# Shaping a nanobody against a Nif11 domain protein

The starting design was a nanobody modeled with all three of its binding loops, the CDRs, against a Nif11 domain-containing protein from Bacteroidia. Every structure here, and every verdict on binding, was computed rather than measured.

Target sequence: MSIGNAIRFMNNADRDSSFRKSLYKINGIEEFQKFQNSEDLEFSNDEFEEAFNHLHSECQFAEQADTLFNLKHLFELIICDTK

Starting nanobody: QVQLQESGGGLVQPGSSLRLSCAASGFTFDDYIMAWVRQAPGKGPEWVSSIASGGRLKWYATSVKGRFSISRDNPSKTLYLQMNSLRPEDSAVYYCARFSLEASLGGFDYRGQGTQVTVSS

Predicted structure:
């Protein structure tokens, strides 16, 4: 687990359409954790928040910030485990 | 070219049920999170429900949880919304929407023309 892994996760989600499609297929927290493990991208919720704050502070354009907020919302939905 | 076409709306009484459908074409439907968004006259868009591309993980707005059920049929490229125990405040145009992390804030890059749902006594 690391803040570096969370930054890599967010960068992959921004830059790689195949990575995004893999995220869209996830059906719950257990499947998400397996995906993170297989990609060597494990991080805690606090590490995600820190990485988000770091990358958000570097945004120069609205579309960069929009992608980060969309990813944060998707992540929060996945980890909430409302079922 | 991405196309989304909603159907199944109508005028119904409170407590009724309706099932909305959305036919998708022009993209690999199976690869995307899909959603329902609604908009009442004079109001901004309101997210209703989303479903993961595989069809098992589902999310609902608090206002509809327990009454609405989202589903999808990937072979037929169709998204559904089963709406039960309808209330007057559910009256809106209902839009089928595609989610993308690359979209503008909110995450929906395409929507259809919508189907009107009116719940009135």
């Amino acid at each position: 687990m690391s803040i570096g892994n969370a930054i890599r996760f967010m960068n992959n989600a921004d830059r790689d359409s195949s990575f995004r499609k893999s995220l869209y297929k996830i059906n719950g927290i257990e499947e998400f954790q397996k995906f993170q493990n297989s990609e060597d991208l494990e991080f805690s919720n606090d590490e995600f928040e820190e990485a988000f704050n770091h990358l958000h502070s570097e945004c120069q354009f609205a579309e960069q910030a929009d992608t980060l907020f969309n990813l944060k919302h998707l992540f929060e939905l996945i980890i909430c485990d409302t079922k | 070219q991405v196309q989304l076409q909603e159907s199944g709306g109508g005028l119904v009484q409170p407590g009724s049920s309706l099932r909305l459908s959305c036919a998708a074409s022009g993209f690999t439907f199976d690869d995307y999170i899909m959603a329902w968004v609604r908009q009442a006259p004079g109001k901004g868009p309101e997210w209703v429900s989303s479903i993961a591309s595989g069809g098992r993980l589902k999310w609902y707005a608090t206002s509809v949880k327990g009454r609405f059920s989202i589903s999808r049929d990937n072979p037929s490229k169709t998204l559904y919304l089963q709406m039960n125990s309808l209330r007057p405040e559910d009256s809106a145009v209902y839009y089928c929407a595609r989610f993308s992390l690359e979209a503008s804030l909110g995450g929906f890059d395409y929507r259809g023309q919508g189907t009107q749902v009116t719940v009135s006594s």

Residues are numbered sequentially along each chain, not by an antibody scheme. The binder's Y32, I33, S53, F99 and L101 gathered around target Y24. CDR2 lay along the target loop carrying N27, with binder W59 against target L77, while the CDR3 backbone hydrogen-bonded to target N70. Each trial mutated the baseline, meaning the best design so far.

## CDR3 along the helix

With G55->N + S104->H + L105->N in trial 1, the binder was predicted to rank below the baseline. Binder S104 and L105 had made backbone hydrogen bonds to target N70 and D66, respectively, and the leucine had rested on target D66 and F69. The new H104 reached target E63 and D66, but neither asparagine found a steady partner, and binder G106 also lost its bond to target N70. Loosening CDR3 may have cost more than the histidine returned.

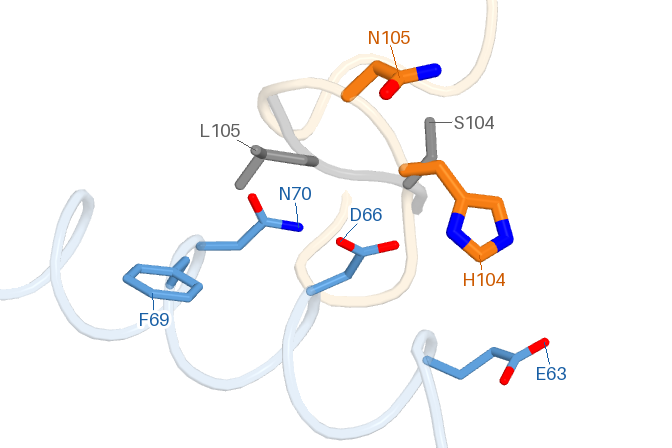
S104->H + L105->N near target E63, D66, F69 and N70, with old side chains in gray, new ones in orange and target residues in blue. Dashes in these pictures mark polar contacts in a single prediction; the discussion ignores those that don't recur across predictions.

## CDR2 between loop and helix

Trial 2 made A52->N + L57->S + W59->I, and the result was expected to bind better. Binder A52 had only grazed the target, whereas N52 hydrogen-bonded to target N27 and the I26 backbone and leaned on L77. Binder S57 exchanged the leucine's contacts with target N27 and G28 for a bond to the I26 backbone and contact with L77. Binder I59 gave up the tryptophan's hydrogen bond but nestled against target E76, L77 and C80, while binder W47 and S50 picked up target H73.

Small polar side chains are natural partners for exposed loop backbone, which may explain the gain, though no single mutation can claim it. All three entered the baseline.

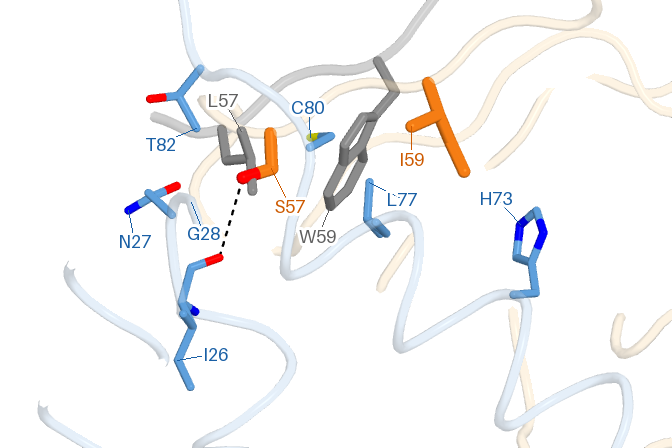
L57->S + W59->I beside target I26, N27, G28, H73, L77 and C80.

When I51->L + I59->P was modeled in trial 3, the complex was strongly destabilized. Binder position 51 had little contact either way, but P59 largely withdrew from the target patch that isoleucine had covered, and the bond from binder S50 to target H73 disappeared. Proline lacks a backbone NH and fits poorly in many strands, so it may have disturbed its neighbors too.

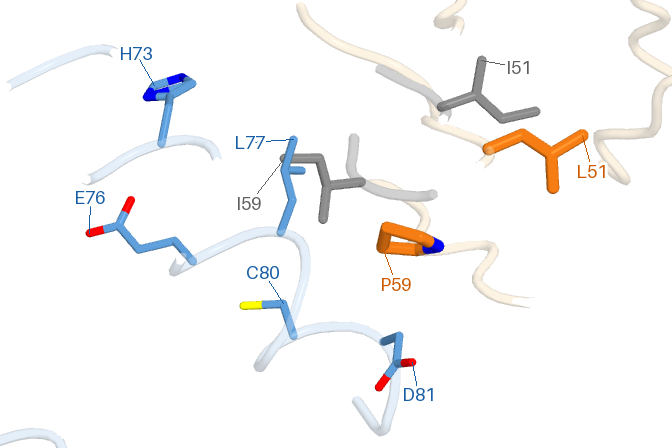
I51->L + I59->P with target H73, E76, L77, C80 and D81.

Trial 4, N52->D + S57->L + I59->W, was predicted to reduce binding sharply. The old residues had held target I26, N27 and L77, but the mutant could not be placed reliably, leaving no new contacts to read. Two of the mutations restored starting residues, which casts suspicion on D52. Aspartate adds a charge and lacks asparagine's side-chain hydrogen-bond donor.

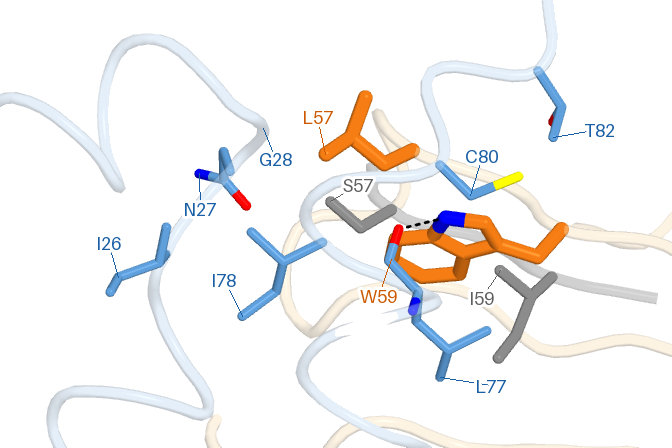
S57->L + I59->W with target I26, N27, G28, L77 and C80.

## The charged patch beside CDR3

With K58->R + E102->Q in trial 5, the binder ranked above the baseline in predicted binding. Binder position 58 only brushed target L77 and C80, before and after. Binder E102, salt-bridged to target R20 in the starting design, by now sat near the negatively charged target D14. Neutral Q102 hydrogen-bonded to both the side chain and the backbone of that aspartate. Replacing repulsion with hydrogen bonds is the likelier explanation, and both mutations were carried forward.

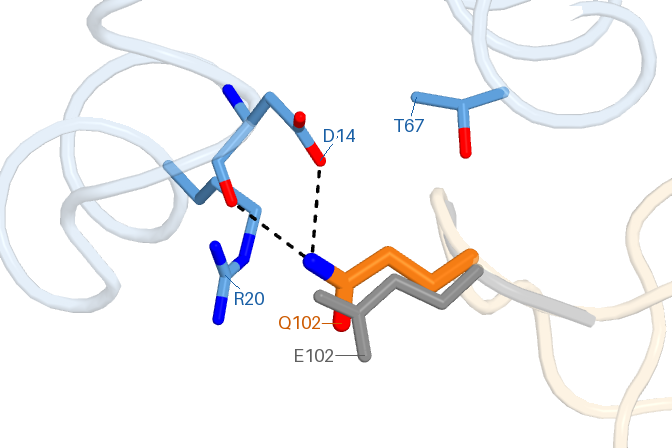
E102->Q among target D14, R20 and T67.

## Around target Y24 and L77

Trial 6 introduced I33->Y + G54->M, giving a design expected to bind far worse. Binder I33 had bridged target Y24 and L77. The tyrosine instead touched target L74 and L77 and bonded to the I26 backbone, while binder M54 gained contact with target N27. Meanwhile, binder S53 lost its packing and its backbone pairing with target Y24. The added bulk may have pushed CDR2 out of place.

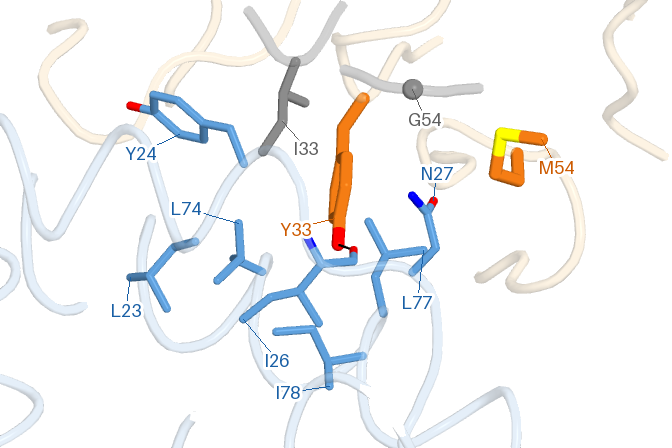
I33->Y + G54->M near target Y24, I26, N27, L74 and L77.

Modeling D31->I + I33->L + R56->P in trial 7 left the complex much less stable. Binder D31 and R56 had formed salt bridges with target K21 and E31, respectively, and their replacements hardly reached the target. Binder L33 kept the isoleucine's partners and added target L74, but CDR2 lost hydrogen bonds to the backbone of target Y24 and I26. The missing charge pairs and a proline-constrained loop are both plausible causes.

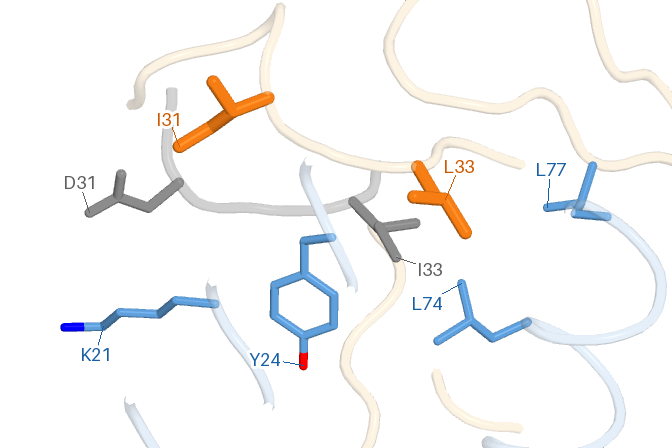
D31->I + I33->L with target K21, Y24, L74 and L77.

Trial 8, N52->A + R58->K + I59->W, was predicted to leave binding about the same, so the baseline stood. All three restored starting residues. Binder A52 gave up the asparagine's hydrogen bonds, K58 had no steady partner, and W47 and S50 let go of target H73. In exchange, binder W59 bonded to the target L77 backbone and binder S57 engaged target N27. CDR2 apparently had two comparable ways to sit, so N52 and I59 were not indispensable.

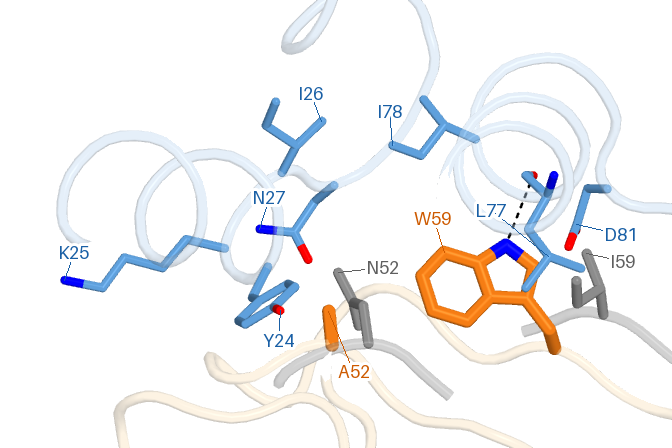
N52->A + I59->W beside target Y24, I26, N27, L77 and D81.

## Nonpolar contacts of CDR3 and CDR2

With I51->L + L101->R in trial 9, the binder's computed rank fell below the baseline. Binder position 51 again stayed at the margin. Binder L101 had nestled among target A13, R20, T67, N70 and L71. Arginine traded most of that packing for a salt bridge with target D14, came close to the positive target R20, and appeared to displace binder Q102 from the aspartate. The new charge pair probably could not repay those costs.

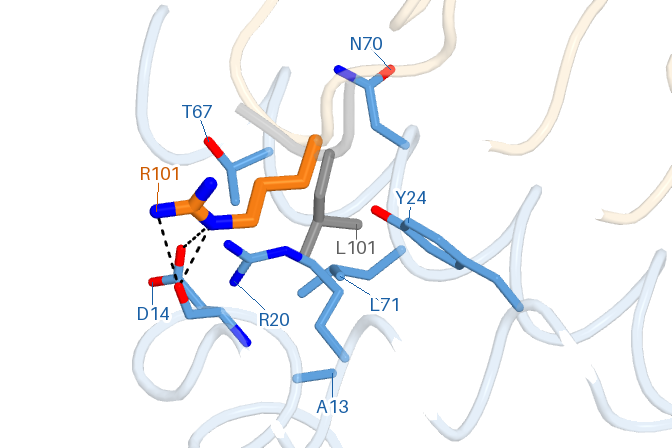
L101->R among target A13, D14, R20, T67, N70 and L71.

Trial 10 made S53->L + L105->G, and this design was expected to bind better. Binder L53 still lay against target Y24, though without the serine's hydrogen bonds. Binder L105 no longer had a steady contact in this baseline, and neither did glycine. Leucine may cover the tyrosine ring better, or glycine may relax CDR3, but the contacts do not explain the gain. Both mutations joined the baseline.

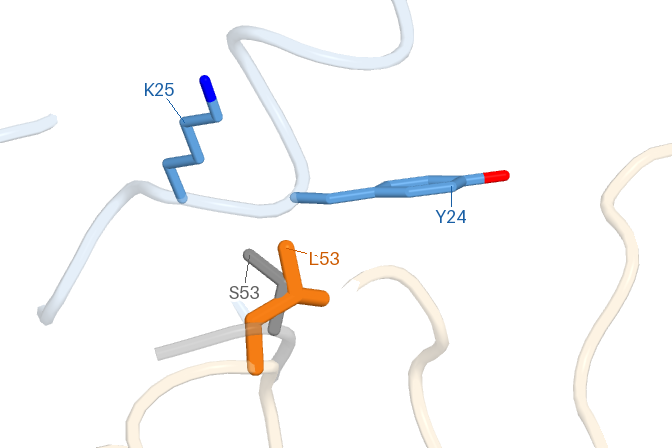
S53->L beside target Y24 and K25.

## Along the target's C-terminal stretch

When R58->F + G106->H + F108->H was modeled in trial 11, the complex was destabilized. Binder R58 had been peripheral, and F58 reached target K83. Binder H106 merely skimmed target N70, as glycine had, while binder H108 lost the phenylalanine's faint touch on target H73. These small changes offer no clear cause.

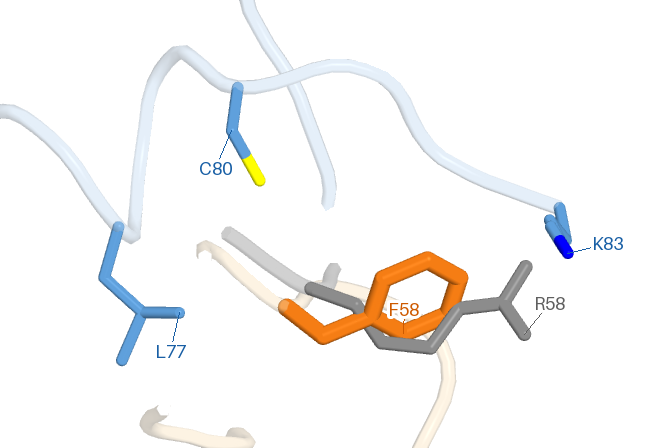
R58->F with target L77, C80 and K83.

Trial 12, I33->W + R56->Q, was predicted to weaken binding greatly. Binder W33 spread over target L74, L77 and I78 and bonded to the Y24 backbone, but neither it nor binder L53 kept the packing against that tyrosine. Binder Q56 swapped the salt bridge to target E31 for a backbone bond to target T82. This echoed both the large ring of trial 6 and the lost arginine of trial 7, and either could be responsible.

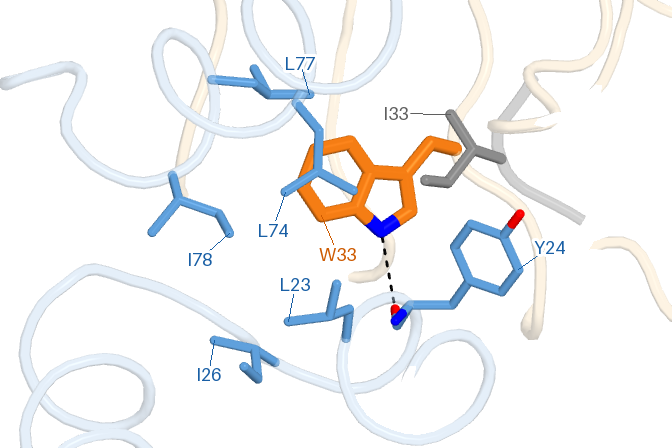
I33->W among target Y24, I26, L74, L77 and I78.

With I59->N + S100->H in trial 13, the binder was predicted to rank beneath the baseline. Binder N59 kept target L77 and C80 but lost E76, and binder N52 slipped off target L77. Binder position 100 only grazed target N70 in either form. A polar amide probably suits this largely nonpolar patch less well than isoleucine, although the histidine may have contributed.

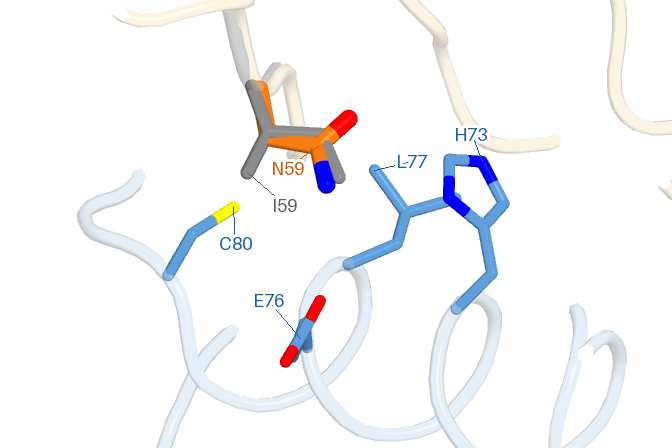
I59->N near target H73, E76, L77 and C80.

## The loop around target N27

Trial 14 introduced S57->Y + R58->W, and the mutant was expected to bind much worse. In this baseline, binder S57 hydrogen-bonded to the backbone of target G28. Tyrosine replaced that bond with packing against target N27, G28 and C80, while binder W58 remained peripheral. Binder I33 came away from target Y24, and binder R56 from target N27, suggesting that the larger residues fit only at their neighbors' expense.

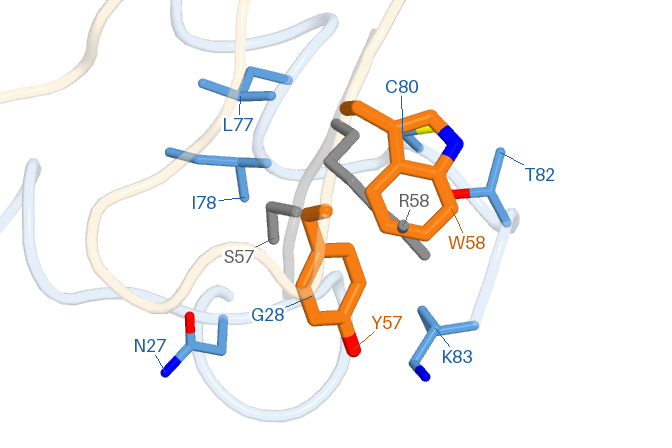
S57->Y + R58->W with target N27, G28, L77, C80 and K83.

Once D31->L + N52->H was modeled in trial 15, the complex was markedly destabilized. Binder D31 had little contact by then, and leucine made nothing steady. Binder H52 kept a bond to the target I26 backbone and added one to that of Y24, but lost the asparagine's bond to target N27. Binder I33 and R56 lost the same packing as in trial 14. The ring may be too large for a site that had accommodated alanine and asparagine.

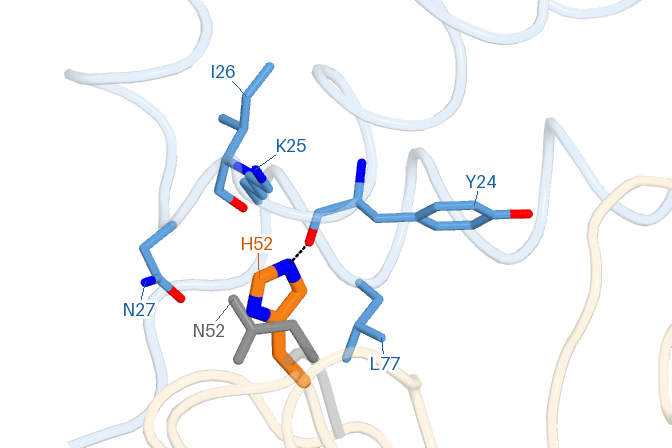
N52->H beside target Y24, K25, I26, N27 and L77.

## Between target R20 and N70

Trial 16, L101->I + G107->T, brought a large predicted loss of binding. Binder L101 and G107 had both made backbone hydrogen bonds to target N70. Both bonds vanished and the nanobody shifted, with I101 leaving target A13 and L71 for K21 and Y24, and binder Q102 releasing target D14. Isoleucine and threonine both branch next to the backbone, which this loop shape may not tolerate.

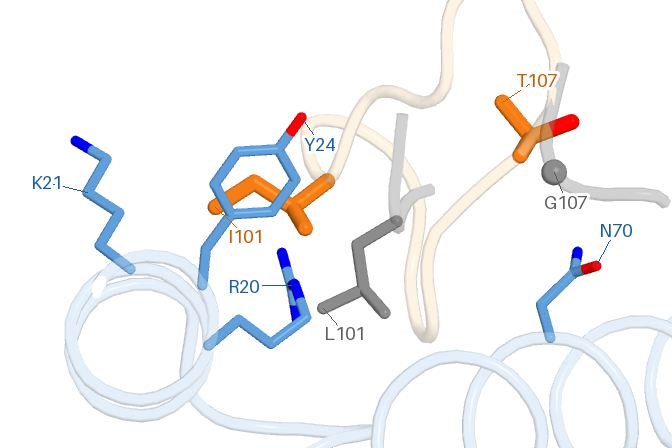
L101->I + G107->T near target R20, K21, Y24 and N70, with the old binder laid onto the new pose.

With L53->P + Q102->E in trial 17, the binder placed below the baseline in predicted binding. Binder P53 still rested on target Y24. Binder E102 formed a salt bridge with target R20 but gave up glutamine's hydrogen bonds to target D14. Together with trial 5, this suggests that the site prefers a neutral amide, although neither trial changed that position alone.

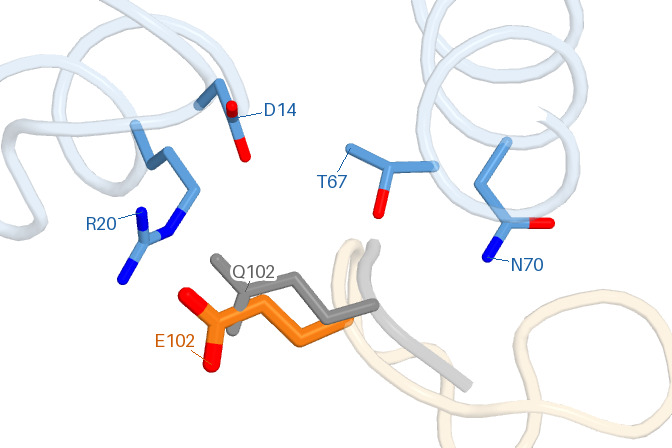
Q102->E among target D14, R20, T67 and N70.

## What this target wants from a binder

The best design was the one from trial 10, carrying A52->N + S53->L + L57->S + K58->R + W59->I + E102->Q + L105->G. It was predicted to bind far better than the start, and its interface was modeled with confidence.

Final nanobody: QVQLQESGGGLVQPGSSLRLSCAASGFTFDDYIMAWVRQAPGKGPEWVSSINLGGRSRIYATSVKGRFSISRDNPSKTLYLQMNSLRPEDSAVYYCARFSLQASGGGFDYRGQGTQVTVSS

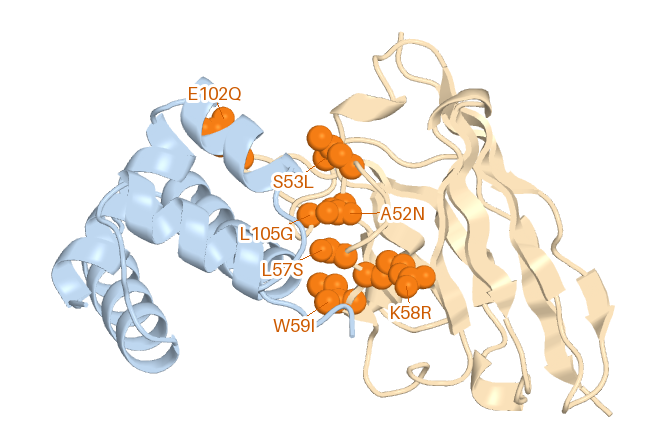
The whole final complex, with the target in pale blue, the binder in pale orange and side chains that differ from the start as orange spheres.

Because mutations came in groups, preferences at single positions remain inferences. The predictions favor aliphatic side chains on the target's nonpolar surfaces: binder I33 across target Y24 and L77, binder L53 on target Y24, binder I59 on target L77 and C80, and binder L101 against target A13 and L71. The binder's aromatic W47 and F99 add packing at target H73.

Around that core, they favor small, neutral polar residues at binder positions 52 and 57, facing the target loop from I26 to G28, although a variant with A52 and W59 did about as well. They also favor keeping binder R56 opposite target E31, binder Q102 beside target D14, and a CDR3 shape that lets the backbone of L101, A103 and G107 bond to target N70.

The predictions argue against large rings at binder positions 33, 52 and 57, charges at 52, 101 and 102, proline or asparagine at 59, and branching next to the backbone at 101 and 107. Several such residues made new contacts of their own, yet the designs fared worse as established contacts fell away.